# Side-chain replacements in a minibinder against a DUF1844 protein

The site on this bacterial DUF1844 domain-containing protein poses a problem of mixed chemistry. Its helices and an adjoining loop present aliphatic and aromatic side chains interspersed with polar and charged ones. A binder must cover the nonpolar surface while accommodating groups that would otherwise hydrogen-bond to water.

Target sequence: MEKEEQGQALDVFEHAAQSLDVWAAIAWSKLGLSPDIMDGTIGMDLAQAKAAIDIAAAFAGVLETHLDADDRRRVQGLVRDLRINFVQKSTEGT

Starting binder sequence: MSRLEKLEEARESFEEAFEDVSEFIEELEEKKEKAEEAIEELEEEGDEESEEELERQEMLLDKLKYFLPYFRSSAEILENAAEAAEERIEEQ

Predicted structure:
């Protein structure tokens, strides 16, 4: 608990929660449903959308035992919504 | 699903996510280098059209500098999670 470290100690679970939100935002943009977080363009890349969704779900797994019940439901709902939209976009292209 | 099977699925999920984030980071590092090169060239030209592109490249570079540390930390979290899952599997 020493305060002698330079730089801020990064709370792993706060960082994981921020990462989940960032990867969800990337997933939404790769589904063509929001602007890209870097350049603001709108495009669809389903392979990258799937990767981003799987990454977000991995962070949900990191957070699993550290979230209260309401936040767990919100996170699970977010991942579920992303997967539903991935299936919809995948079937529209076929 | 058995407890061992759930641990194996988690380990695989973390490891695959780590690999995907790492590849994404490599792509962003290349974009950062290209933006830096483009900025240097545009500053030498100095005409009005180059000034607009220069602003776009500088904004992109700022975002890359902001996001890259987050993505590197994300990869580290996933790598550590995969390692922790592997240790739990070896304890079985």
């Amino acid at each position: 608990m020493e305060k002698e470290e330079q730089g801020q100690a990064l709370d792993v679970f706060e960082h994981a929660a921020q990462s989940l939100d960032v990867w969800a935002a990337i997933a939404w943009s790769k589904l063509g449903l929001s602007p890209d977080i870097m350049d603001g363009t709108i495009g669809m890349d389903l392979a990258q959308a799937k990767a981003a969704i799987d990454i977000a779900a991995a962070f949900a797994g990191v957070l699993e035992t550290h979230l209260d019940a309401d936040d767990r439901r919100r996170v699970q709902g977010l991942v579920r919504d992303l997967r539903i939209n991935f299936v919809q976009k995948s079937t529209e292209g076929t | 699903m058995s407890r061992l099977e759930k641990l194996e699925e988690a380990r695989e999920s973390f490891e695959e996510a780590f690999e995907d984030v790492s590849e994404f980071i490599e792509e962003l590092e290349e974009k950062k280098e290209k933006a830096e090169e483009a900025i240097e060239e545009l500053e030498e030209e100095g005409d009005e059209e180059s000034e607009e592109e220069l602003e776009r490249q500088e904004m992109l570079l700022d975002k890359l500098k902001y996001f890259l540390p987050y993505f590197r930390s994300s990869a580290e979290i996933l790598e550590n999670a995969a390692e922790a899952a592997e240790e739990r599997i070896e304890e079985q």

The binder, 92 residues long, meets the target with two helices. All structures and outcomes here are computed rather than measured, with each effect inferred from a predicted complex. Each step modifies the best design so far, called the template, and is compared with it.

## Step 1: S to H at position 74

With S to H at position 74, predicted binding deteriorates sharply. In the template, S74 on the binder's second helix hydrogen-bonds to target S19 and rests against target F59. The variant has no reliable modelled placement, so its contacts are unknown. An imidazole ring may be too bulky for the space serine occupies.

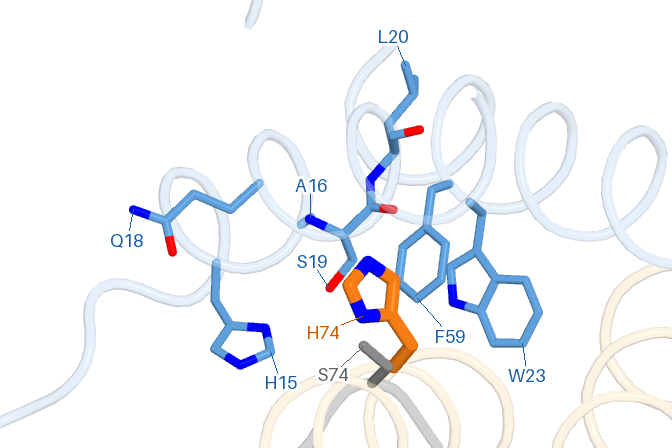
S to H at binder position 74, overlaid on the template's pose, with the old side chain gray, the new one orange and target residues, including H15, S19, W23 and F59, blue. Only one of the repeated predictions is pictured each time, with dashes for its possible hydrogen bonds; the text goes by what most predictions agree on, which may be fewer bonds.

## Step 2: S to T at position 73 and S to V at position 74

Together, S to T at position 73 and S to V at position 74 are predicted to be very harmful to binding. Binder S73 originally touches target H15, but the variant cannot be positioned with confidence. Valine cannot reproduce the hydrogen bond from binder S74 to target S19, a plausible cause, although the two effects are not separable.

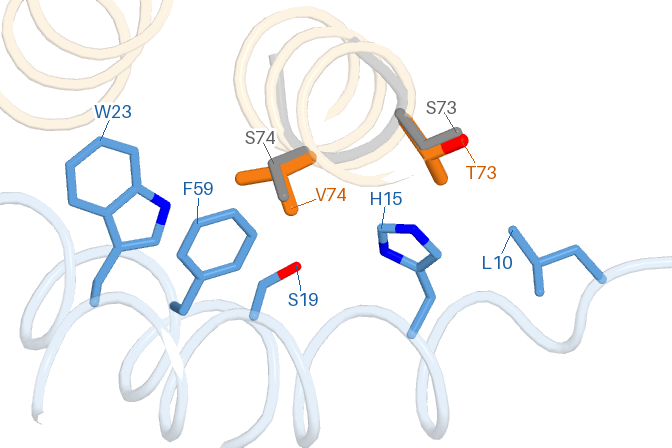
S to T at position 73 and S to V at position 74, overlaid on the template's pose near target H15, S19, W23 and F59.

## Step 3: F to Q at position 67

F to Q at position 67 renders the binder neither more nor less potent in the prediction. On the second helix, F67 lies against target loop residues I37 and M38, whereas glutamine reaches only M38. The contact with I37 appears dispensable here. The template is unchanged.

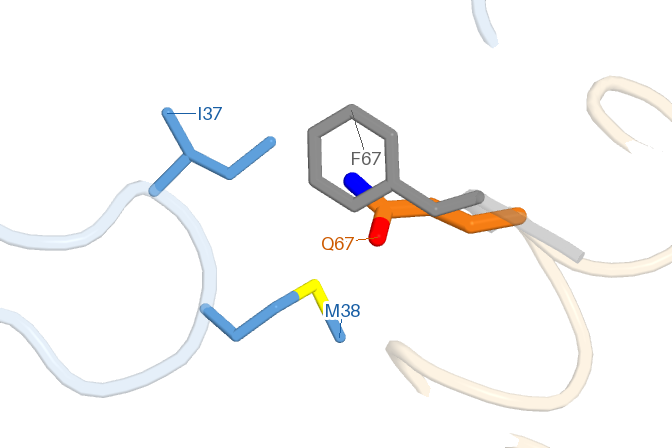
F to Q at position 67, beside target I37 and M38.

## Step 4: A to V at position 17

With A to V at position 17, the modelled grip on the target is far looser. A17, on the first helix, sits against target I55, and valine also reaches target A58. Binder K63 gains a hydrogen bond to the backbone of target I37, but binder F14 loses target G61 and binder D20 loses target I55. The branched side chain may wedge apart closely fitting helices.

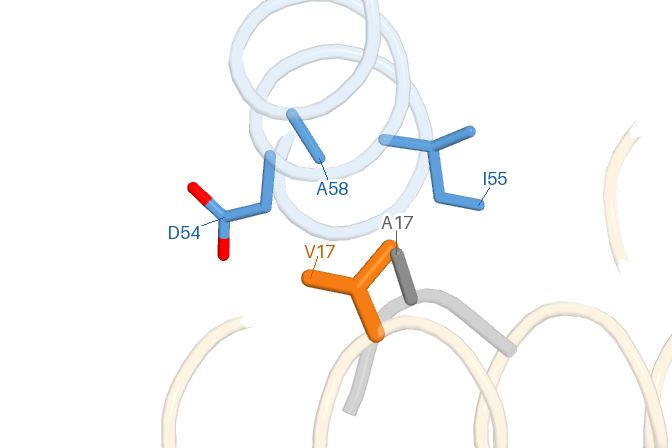
A to V at position 17, facing target D54, I55 and A58.

## Step 5: A to P at position 17 and I to L at position 77

The computed outcome of A to P at position 17 with I to L at position 77 is a large loss of binding. In the template, binder A17 meets target I55, and binder I77 meets target H15, F59 and V62. No dependable arrangement emerges for the variant. Proline lacks the amide hydrogen that a helix relies on and could distort the first helix, though leucine may contribute too.

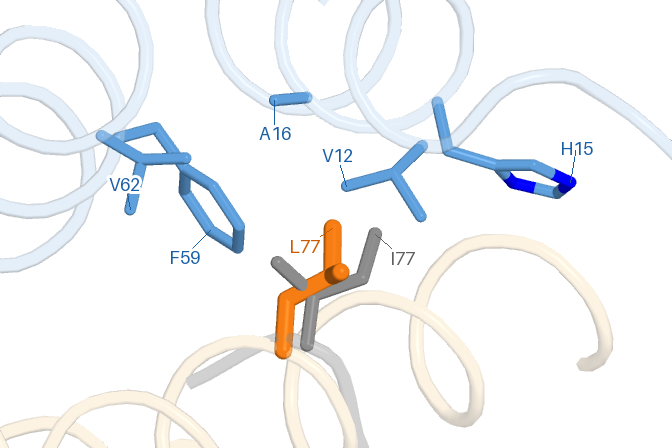
I to L at position 77, among target V12, H15, A16, F59 and V62.

## Step 6: L to I at position 64 and S to V at position 73

L to I at position 64 with S to V at position 73 makes predicted binding stronger. Both lie on the second helix and keep their partners: position 64 only grazes target M38, and position 73 stays against target H15. Elsewhere, binder F24 gains target Q48 and I55, and binder L60 gains target M38. Binder K63 loses its hydrogen bond to the M38 backbone, and binder F71 loses target V22.

Valine may offer the histidine ring a better nonpolar surface, but neither replacement can be credited alone. Both enter the template.

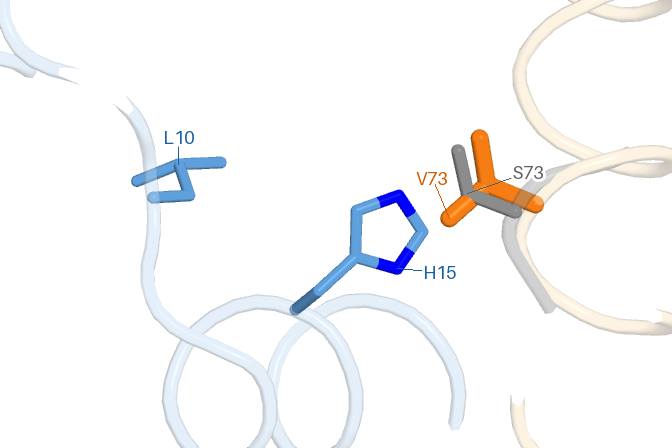
S to V at position 73, near target L10 and H15.

## Step 7: F to Y at position 67

With F to Y at position 67, predicted binding improves. In the current template, binder F67 contacts target V22, I37 and M38, and tyrosine keeps the same partners, so the contacts do not explain the gain. Since glutamine was also tolerated, a polar tip may suit this spot beside the loop. Y67 is carried forward.

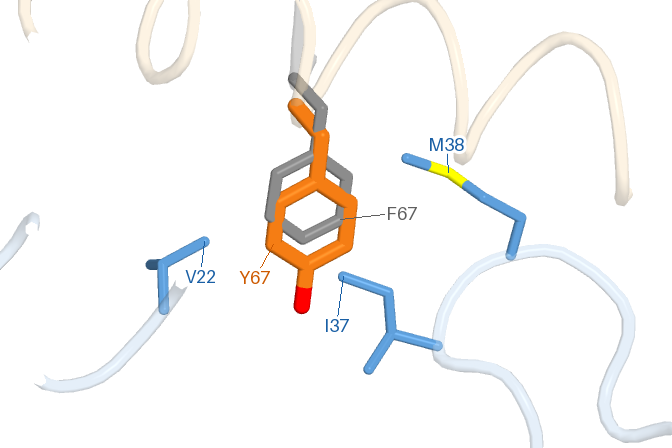
F to Y at position 67, with target V22, I37 and M38.

## Step 8: I to Y at position 77

For binding, I to Y at position 77 is predicted to be severely detrimental. Binder I77 now nestles among target V12, H15, F59 and V62, while the tyrosine variant yields no trustworthy complex. A long, rigid phenol probably fits poorly in a largely nonpolar recess that accommodates isoleucine.

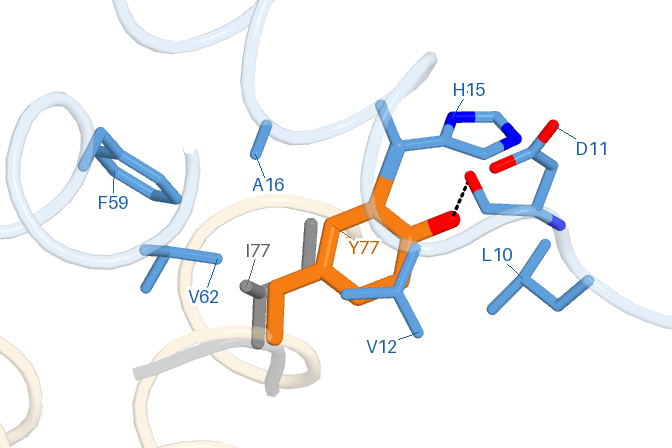
I to Y at position 77, surrounded by target residues including V12, H15, F59 and V62.

## Step 9: K to I at position 63 and I to L at position 77

K to I at position 63 with I to L at position 77 renders the binder less potent in the model. Position 63, on the second helix, keeps its contact with target M38. L77 retains target H15 and F59 but exchanges V12 and V62 for A16. Binder F14 also loses target G61, and binder L78 loses target A58. Leucine's different branching may fill the recess less well, although the loss cannot be assigned to either replacement.

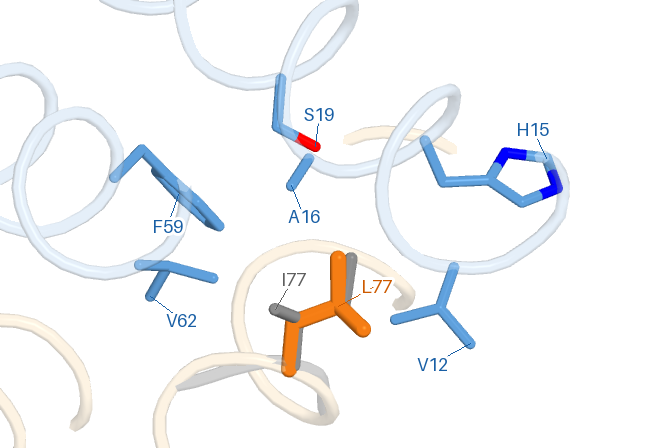
I to L at position 77, with target V12, H15, A16, S19, F59 and V62.

## Step 10: A to G at position 81

With A to G at position 81, the predicted grip is much looser. A81, on the second helix, only brushes target V62, and glycine makes no persistent contact. Binder F14 loses target G61, and binder I77 loses target V12. So marginal a contact seems insufficient to explain the drop; glycine's flexibility may destabilize the helix that presents I77.

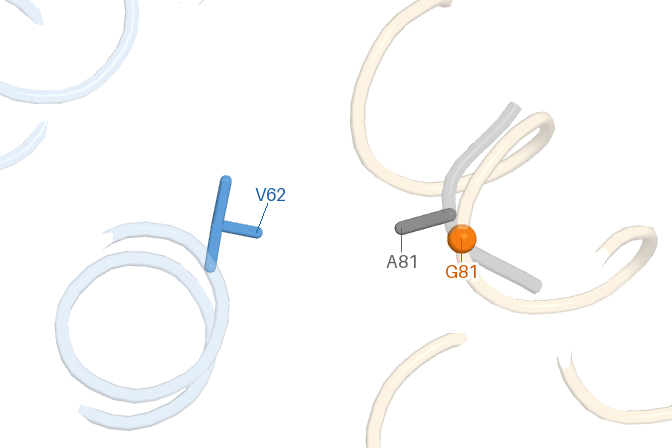
A to G at position 81, opposite target V62.

## Step 11: F to L at position 71

The predicted outcome of F to L at position 71 is a substantial loss of binding. F71, on the second helix, spans target W23 and I26, but leucine reaches only W23. Binder F14, F24 and L78 also lose target G61, I55 and A58, respectively. The broad aromatic ring may seat the binder in a way that the smaller side chain cannot.

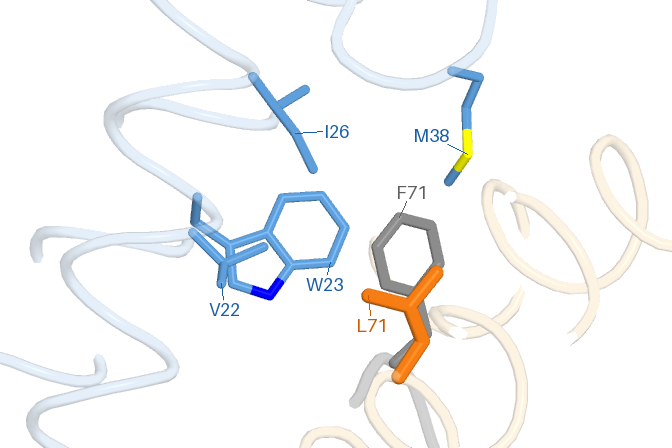
F to L at position 71, near target V22, W23, I26 and M38.

## Step 12: F to I at position 14 and D to E at position 20

F to I at position 14 with D to E at position 20 makes computed binding far weaker. On the first helix, F14 covers target A58, G61 and V62, whereas isoleucine scarcely reaches A58. E20 keeps the aspartate's contacts with target A51 and I55, with its negative charge close to target D54.

Binder F71 gains target V22, but binder F24 loses target Q48 and I55, and binder E27 loses a hydrogen bond to Q48. Reduced coverage, charge repulsion or both could be responsible.

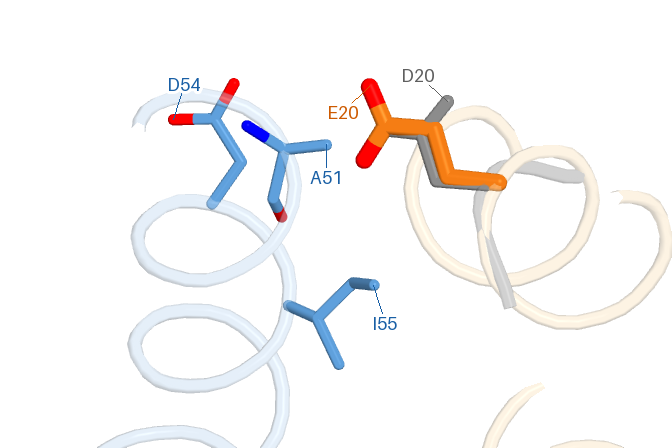
D to E at position 20, near target A51, D54 and I55.

## Step 13: A to I at position 17

With A to I at position 17, predicted binding deteriorates greatly. Where binder A17 fits against target I55, isoleucine leaves the complex without a well-defined arrangement. Taken with the valine result, this suggests that the gap holds little more than a methyl group.

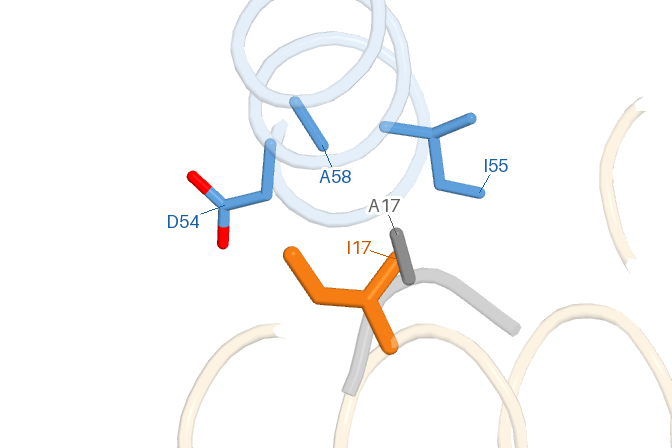
A to I at position 17, facing target D54, I55 and A58.

## Step 14: K to Y at position 63

For modelled binding, K to Y at position 63 is very harmful. Binder K63 lies along target M38, while tyrosine only skims target I37 and M38. Binder F71 gains target V22, but binder D20 loses target A51, and binder F24 loses target Q48 and I55. A rigid ring may follow the loop less well than a flexible chain, shifting the first helix indirectly.

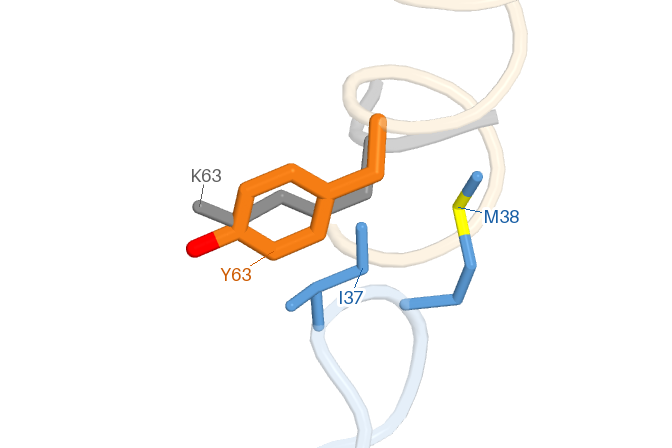
K to Y at position 63, beside target I37 and M38.

## Step 15: S to D at position 74

S to D at position 74 renders the binder more potent in the prediction. In the current template, binder S74 hydrogen-bonds to target S19 and W23 and rests on target W23 and F59. Aspartate keeps those hydrogen bonds and the F59 contact, gives up the packing against W23, and adds a hydrogen bond to target H15. Its compact carboxylate appears well suited to this cluster of donors. D74 joins the template.

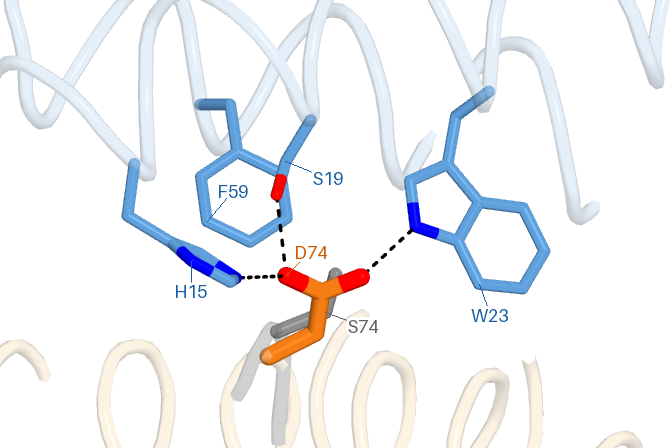
S to D at position 74, among target H15, S19, W23 and F59.

## Step 16: F to K at position 14

With F to K at position 14, the expected grip is about as tight as before. Lysine only lightly touches target A58, G61 and V62, which phenylalanine covered, and binder I77 loses target V62. The ring therefore seems inessential in this template. This hints that E20 mattered in step 12, although isoleucine was never tested alone. F14 is retained.

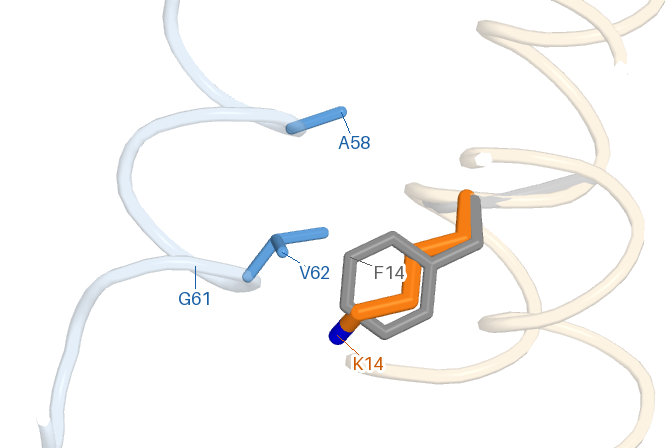
F to K at position 14, opposite target A58, G61 and V62.

## Step 17: D to I at position 74

The computed outcome of D to I at position 74 is a large loss of binding, with no credible placement for the variant. Isoleucine cannot accept the hydrogen bonds that binder D74 receives from target H15, S19 and W23. As with valine, a branched hydrocarbon would probably leave these donors unsatisfied.

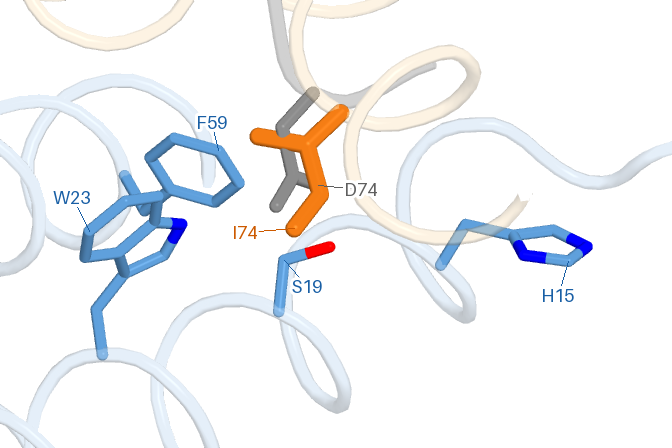
D to I at position 74, with target H15, S19, W23 and F59.

## The final design

The best design is the template from step 15, predicted to bind far better than the start and with a confidently modelled interface. It carries L to I at position 64, F to Y at position 67, S to V at position 73 and S to D at position 74.

Final binder sequence: MSRLEKLEEARESFEEAFEDVSEFIEELEEKKEKAEEAIEELEEEGDEESEEELERQEMLLDKIKYYLPYFRVDAEILENAAEAAEERIEEQ

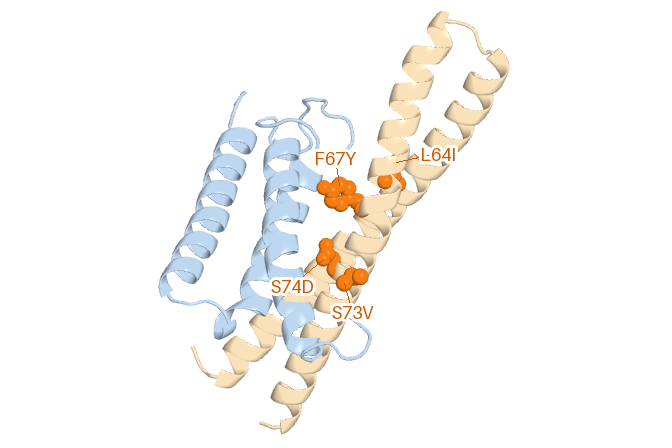
The final complex, with the target pale blue, the binder pale orange and side chains that differ from the start as orange spheres.

## What the target asks of a binder

The predictions favor a compact hydrogen-bonding residue at binder position 74, best of all aspartate, facing target H15, S19 and W23. Around it, they favor phenylalanine at 71 against target W23 and I26, and isoleucine at 77 among target V12, H15, F59 and V62. Alanine is preferred at 17, against target I55, and at 81.

Near the target loop, tyrosine at binder position 67 and lysine at 63 fare best. I64 and V73 are supported only as a pair, and position 14 tolerates lysine. Binder Y70 hydrogen-bonds to target Q18 and S19, while binder V21, F24 and L78 add nonpolar contacts, but these positions remain untested.

The predictions argue against histidine or hydrocarbon side chains at 74, larger residues at 17, tyrosine at 63 or 77, leucine at 71 and glycine at 81. Less certainly, they discourage leucine at 77 and a longer acidic side chain at 20, close to target D54.